# Reshaping a nanobody against a bacterial DUF3791 protein

We start with a 119-residue nanobody that sits against a bacterial DUF3791 domain-containing protein, using both its framework and its three binding loops, the CDRs. Every structure and binding effect here is computed rather than measured, and may be mistaken.

Here is the target: MGSKYTYHGIDITLDVYEKICSVVELMAEKENKTFDECYFLFSSSEVYELLQNEESLMWSESAEYLLDEYYRRQEPILA

And here is our starting binder: QVQLQESGGGLVQAGGSLRLSCAASGTTLSIYSMGWYRQAPGKQREWVAGIGPRGGTNYADFVKGRFTISRDNAKNTVFLQMNSLKPEDTAVYYCNRVIAGRLEDQGPWGKGTQVTVSS

This is the structural model for those sequences.
């Protein structure tokens, strides 16, 4: 498999994929929801976007930190 | 007040198709992630599919590419095209927002639309 994510010459592709799965697994357990529903929710978020940006360094954070950031960034939808 | 009205259900033979509709009043659906859920007798309500405000979609594993969620924001409506239906798909189908948090905190729910698939 070729490298999709690289940071300063280091291939972090598996680190990014594993982190995404770990965050979604934590969310699914916490909310008592399926992996697929939580992936739908997380993949639509700013944290998911940052996690895939190598320069953000979000990929290096713990899954728990990232999930907390996900919840912290949820804003009420105001009309 | 917000009201959701599901329609398009019915009785079909296995292998058949149905198209469900979800119309909303009292709110504008275009800003929300919307989804379909289903509940069979004696079972908990379960997520089937979701569609985001920008059109991104995802599906529960058990639909296996047989269902397609879509939205028409001009009509304030969400759809579920169900193909290759199986008896296991028999349930009442509901639409709602897909939000973070526990399912019991979601509401209001509509009356749903019954889908019955005969073998």

We number sequentially along each chain, without an antibody scheme. The target's F40 is surrounded by binder S33, W47, N58 and V98. Framework residues Y37 and D61 hydrogen-bond to target E37 and D36, while the CDR3 backbone bonds to target E31 and K33. Each candidate makes swaps in the best binder so far, which we call the reference.

## G50→F, V98→G and I99→T

Binder G50 grazes target F40, V98 packs against target E37, F40 and L41, and I99's backbone bonds to target K33. In predicted binding, these swaps are a large step backward. No reliable pose emerges. Phenylalanine may crowd the interface while glycine removes packing, but we cannot separate the effects.

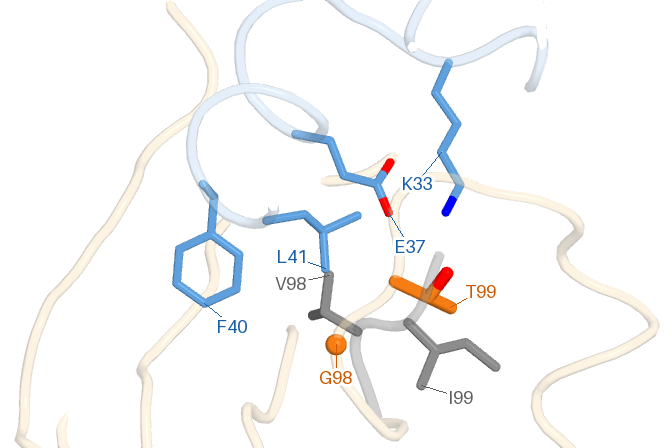
V98→G and I99→T overlaid on the earlier pose near target K33, E37, F40 and L41, with old side chains gray, new ones orange and target residues blue. These views use one predicted model apiece and draw its polar contacts as dashes; only those that persist from model to model count as bonds in the text.

## G50→I, V98→T and G101→D

Again we change two neighbors of target F40, along with CDR3's G101, whose backbone bonds to target E31 and K33. With these installed, we expect a far inferior binder. Its placement is uncertain; aspartate could repel target E31, and threonine brings polarity to a greasy contact.

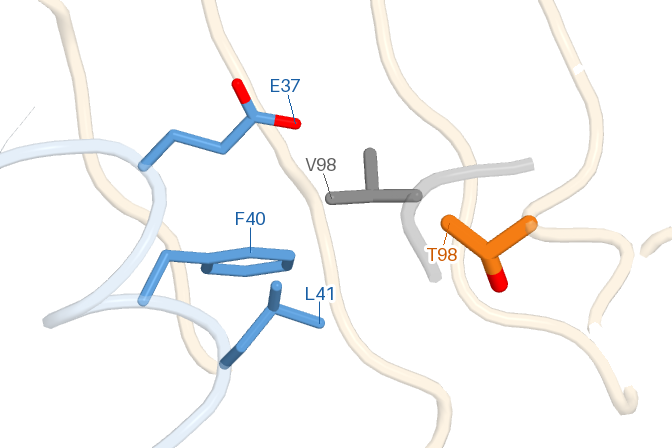
V98→T overlaid on the earlier pose beside target E37, F40 and L41.

## Y32→R, G50→D and Y59→D

In CDR1, Y32 has no steady contact; in CDR2, G50 and Y59 brush target F40 and D36. Putting charges here greatly weakens predicted binding. We get no dependable pose, perhaps because the aspartates approach an already acidic patch.

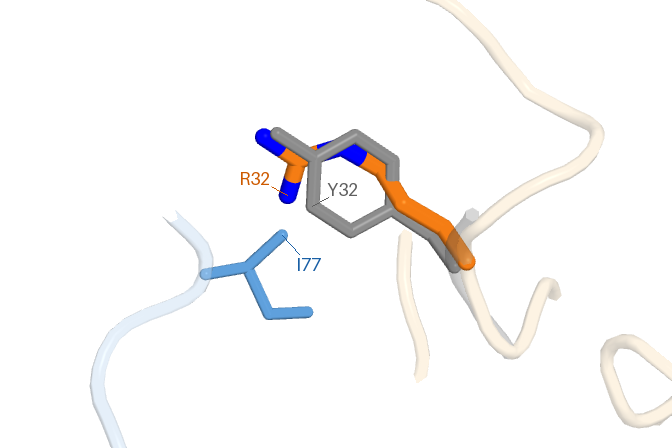
Y32→R overlaid on the earlier pose, with target I77.

## N58→G

CDR2's N58 bonds to the backbone of target D36 and rests against target F40. In the modelled complex, the glycine variant binds more favorably than the reference, so we keep it. Yet G58 loses that bond and only skims F40. The contacts don't explain the gain, though removing the side chain might relieve strain.

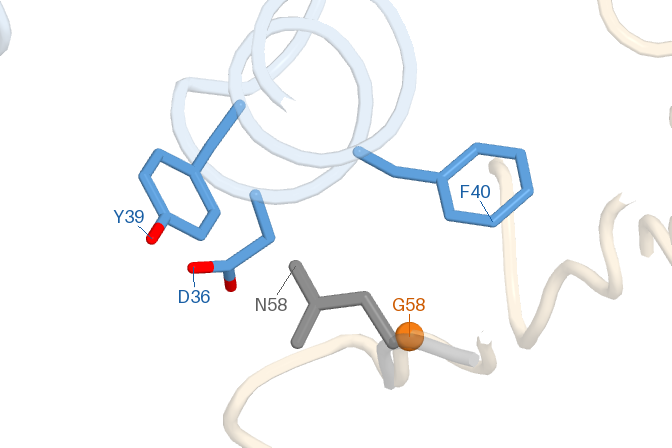
N58→G beside target D36, Y39 and F40.

## G50→L, G101→L and R102→A

Leucines replace the binder glycines near target F40 and E31, and alanine replaces R102, which lightly touches target K30, E31 and N32. The predicted outcome is a large loss of binding. Without a trustworthy pose, crowding at position 50 is only a suspicion.

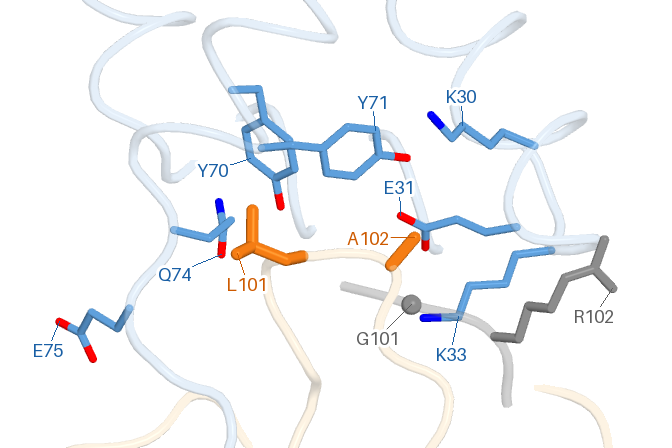
G101→L and R102→A overlaid on the earlier pose near target K30, E31 and K33.

## G50→R, Y59→W and A100→G

Binder G50 and Y59 skim target F40 and D36, while CDR3's A100 leans on target Y70. For computed binding, this candidate is a major setback. It finds no convincing placement, possibly because it adds bulk in CDR2 while removing packing in CDR3.

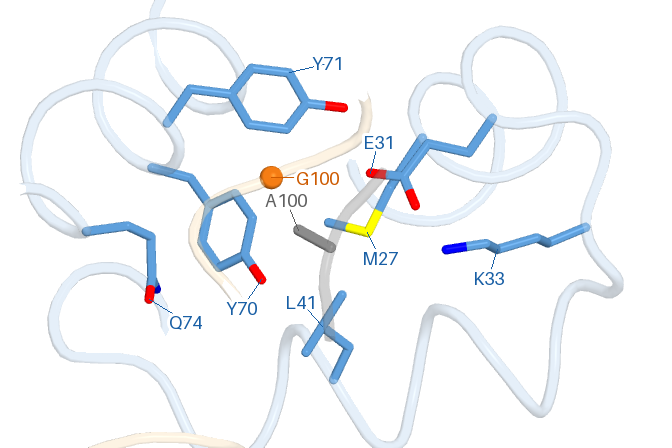
A100→G near target E31, Y70 and Y71.

## I99→V

Binder I99 holds target K33 through its backbone. With valine installed, the binder is predicted to be about equivalent, and the reference stays. The bond survives, as we might expect when the trimmed side chain takes no part in it.

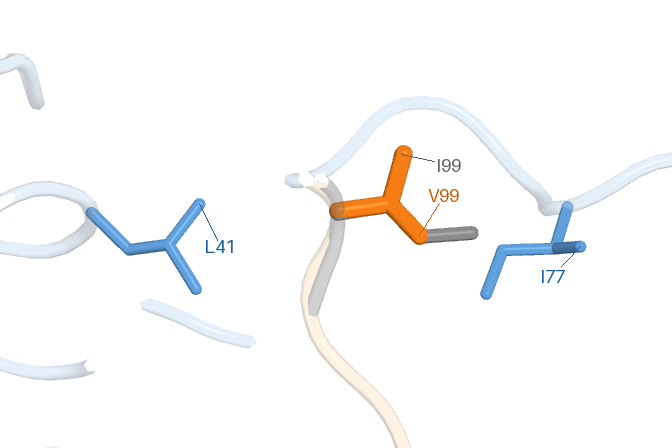
I99→V with target L41 and I77.

## R54→K, G56→N and G101→V

CDR2's R54 and G56 graze target E49 and F40, and G101's backbone bonds to target E31 and K33. Together, these swaps strengthen predicted binding, and all three carry forward.

Binder K54 has no steady contact, N56 brushes target F40 and S44, and V101 keeps only the K33 bond. But look further along CDR3: R102 now bonds to target K30's backbone, while L103 pairs backbones with target E31 and packs against N32. Valine may steady the loop, though we cannot credit it alone.

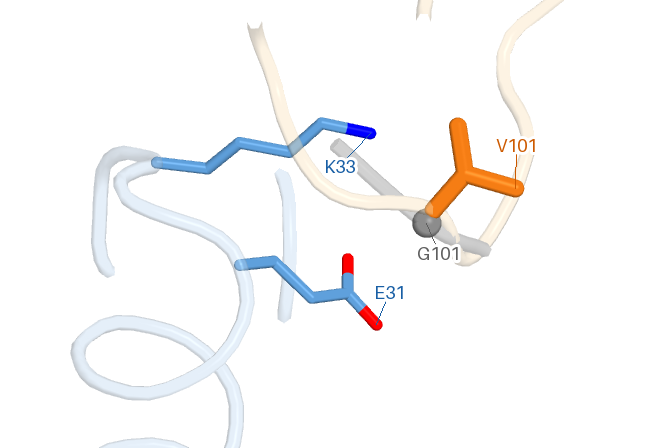
G101→V beside target E31 and K33.

## G50→L, T57→I and V101→D

Binder G50 and T57 lie at the edge of target F40, and V101's backbone bonds to target K33. In the model, this variant binds far less favorably than the reference. Its pose is unresolved; crowding near F40 and repulsion from target E31 are both plausible.

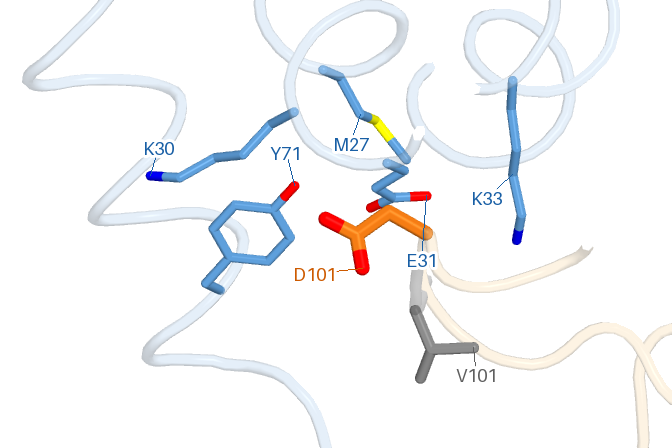
V101→D overlaid on the earlier pose near target K30, E31 and K33.

## R97→I, V98→L and Q106→E

Within CDR3, R97 grazes target I77 and L78, V98 covers target E37, F40 and L41, and Q106 bonds to target K33. The computed outcome is a steep loss of binding, with no reliable pose. Leucine stays hydrophobic but may fit poorly, and the other swaps make the loop more negative beside target glutamates.

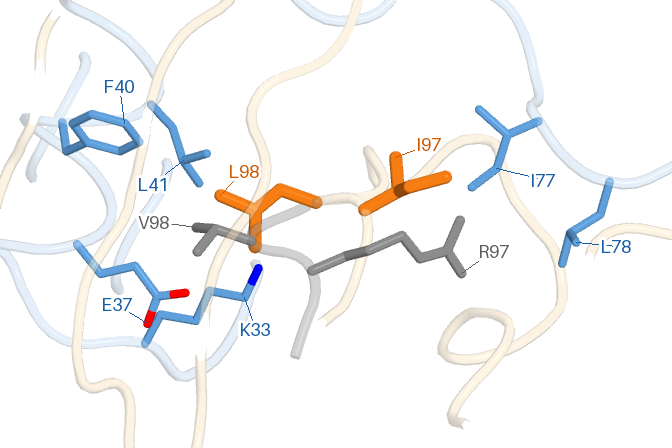
V98→L and R97→I with target E37, F40, L41, I77 and L78.

## L29→I, R102→L and Q106→P

CDR1's L29 has no steady partner. Binder R102 bonds to target K30's backbone and packs against E31, while Q106 bonds to target K33. In predicted binding, this set falls far behind the reference. No clear pose remains; perhaps the missing polar side chains matter, or proline distorts CDR3.

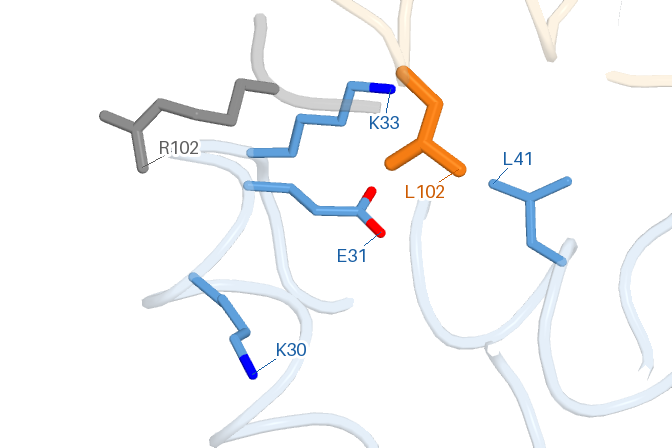
R102→L overlaid on the earlier pose near target K30, E31 and K33.

## G50→S, R97→H and L103→D

Binder G50 brushes target F40, R97 brushes target I77 and L78, and L103 engages target E31 and N32. With these swaps installed, we expect a much poorer binder. We cannot place it confidently, but once again an aspartate could meet E31's negative charge.

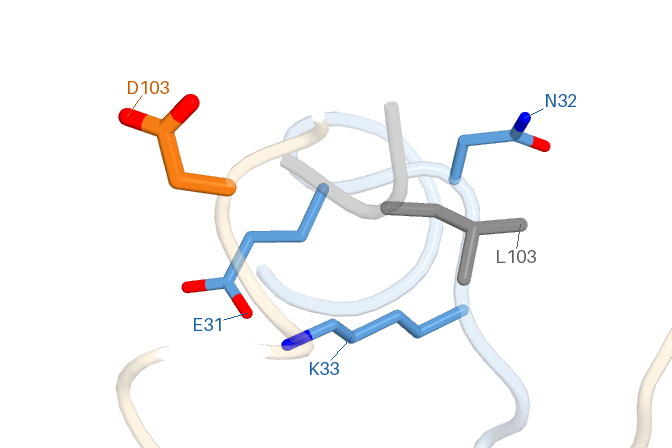
L103→D overlaid on the earlier pose beside target E31, N32 and K33.

## V98→W, V101→D and R102→Y

Binder V98 sits on the target's F40 patch, while V101 and R102 bond to target K33 and K30. Replacing all three sharply weakens modelled binding and leaves the pose in doubt. Tryptophan may be too big for valine's space, although either companion swap could contribute.

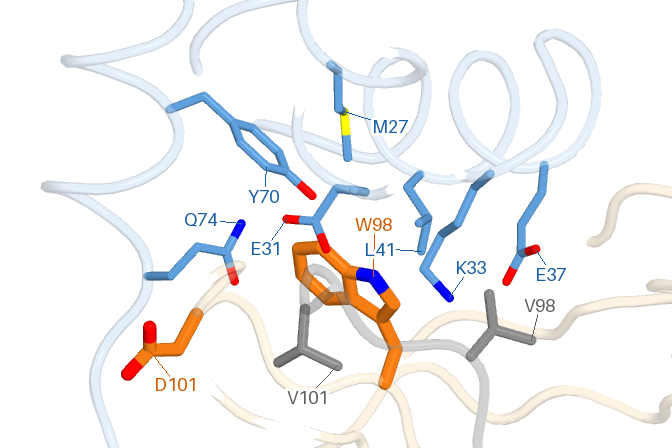
V98→W and V101→D with target E31, K33, E37 and L41.

## S33→I, G50→L and A100→P

Binder S33 packs against target F40, G50 grazes it, and A100 meets target Y70. In the computed complex, this variant binds far less favorably. No dependable pose appears, possibly because larger side chains crowd F40 or proline bends CDR3.

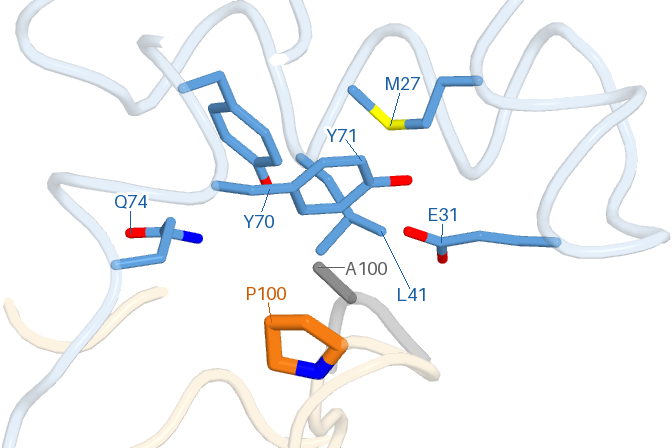
A100→P near target E31, Y70 and Y71.

## N56→G, G58→N and G107→D

Here we reverse two earlier swaps, both at residues skimming target F40, and change CDR3's G107, which has no steady contact. The predicted outcome is a large loss of binding.

Binder N58 regains its bond to target D36 and its F40 packing, G56 grazes F40, and D107 finds no steady partner. That fits the earlier preference for glycine at 58, but the contacts don't account for so large a drop.

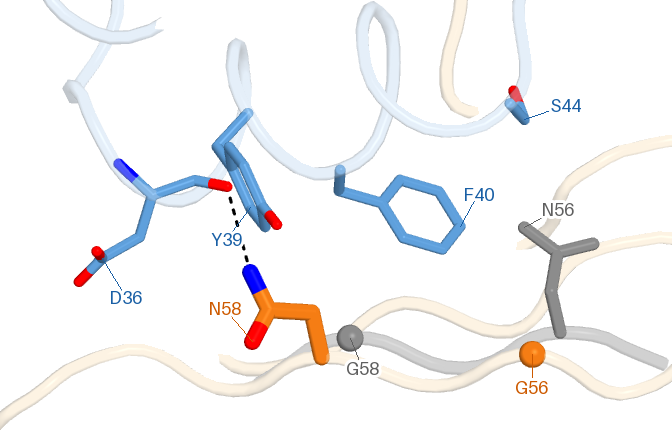
G58→N and N56→G beside target D36, Y39, F40 and S44.

## I99→V, A100→N and R102→L

In CDR3, I99 bonds to target K33, A100 rests on target Y70, and R102 engages target K30 and E31. In predicted binding, these swaps are an improvement, and the candidate becomes our reference.

Binder V99 keeps its backbone bond. N100 hydrogen-bonds to target E31 and Y70 and packs against both, plus Y71. L102 lies against target K30, E31 and Y71. Binder V101 moves its backbone bond from target K33 to E31 and packs against both. Meanwhile, binder L103 loses its E31 bond, and Y37 loses packing with target E37.

Asparagine's amide plausibly suits the carboxylate and hydroxyl, while leucine suits the neighboring ring and hydrocarbon stems. Since I99→V alone is about neutral, the other two are the likelier contributors. Notice that R102→L also appears in an earlier losing candidate, so its companions seem to matter.

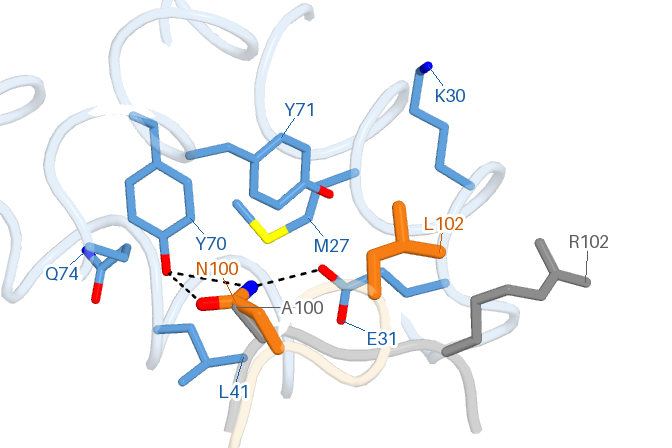
A100→N and R102→L among target K30, E31, Y70 and Y71.

## S33→I, I51→L and L102→I

Binder S33 rests on target F40, I51 brushes it, and L102 spans target K30, E31 and Y71. With these installed, we expect an inferior binder. I33 and L51 keep similar contacts, but I102 retains only Y71. Its earlier branching may cost it reach, though that swap isn't isolated.

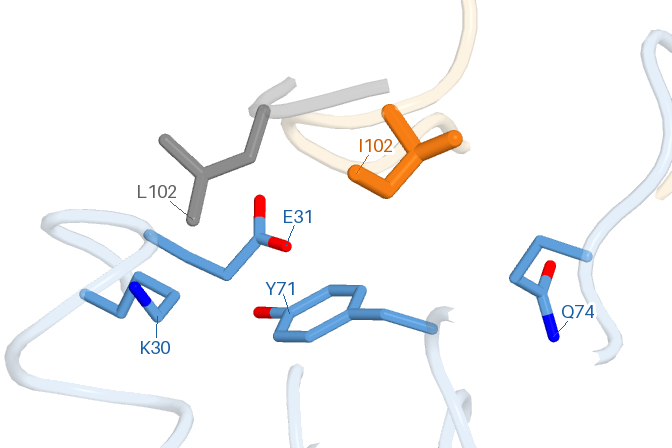
L102→I with target K30, E31, Y71 and Q74.

## S33→R, G52→S and Y59→R

Binder S33 packs against target F40, while G52 and Y59 lightly touch target F40 and D36. These swaps greatly weaken predicted binding. No reliable pose is available, but a long, charged arginine may not fit in serine's place.

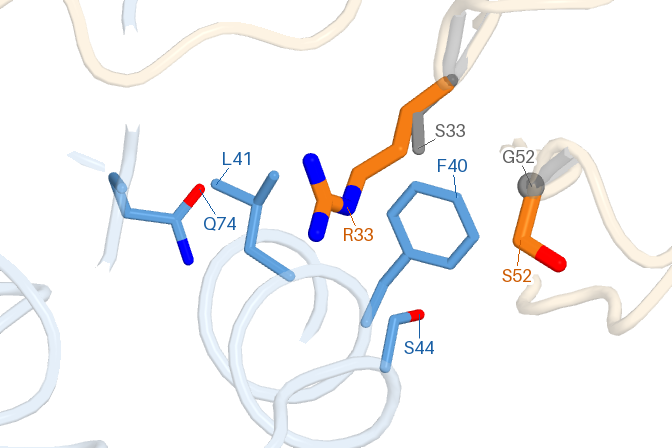
S33→R and G52→S overlaid on the earlier pose near target F40, L41 and S44.

## The swaps we carry forward

Our best design combines R54→K, G56→N, N58→G, I99→V, A100→N, G101→V and R102→L. It is predicted to bind far better than the start, with moderate confidence in the interface.

Here is its sequence: QVQLQESGGGLVQAGGSLRLSCAASGTTLSIYSMGWYRQAPGKQREWVAGIGPKGNTGYADFVKGRFTISRDNAKNTVFLQMNSLKPEDTAVYYCNRVVNVLLEDQGPWGKGTQVTVSS

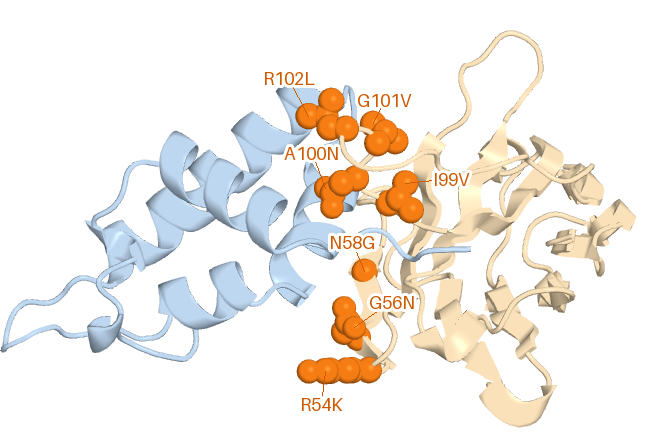
The final complex, with the target pale blue, the binder pale orange and side chains that differ from the start as orange spheres.

So what does this target want? Around its D36, E37, F40 and L41, the predictions favor a binder with aromatic Y37 and W47, small S33, compact hydrophobic V98 and a backbone bond from D61. Glycine is preferred to asparagine at binder position 58, despite touching less.

Toward target K30, E31, K33, Y70 and Y71, they favor a CDR3 that mixes hydrogen bonds with packing: backbone bonds from 99 and 101, either isoleucine or valine at 99, an amide at 100, valine at 101 and leucine at 102. Binder L103 finishes against target Y71 and Q74.

The predictions argue against adding acids or prolines to CDR3, altering V98, enlarging S33 or replacing G50. Every candidate that gives position 50 a side chain is predicted to bind far worse. All of these cautions come from combined swaps, so they tell us where to be careful without establishing any single cause.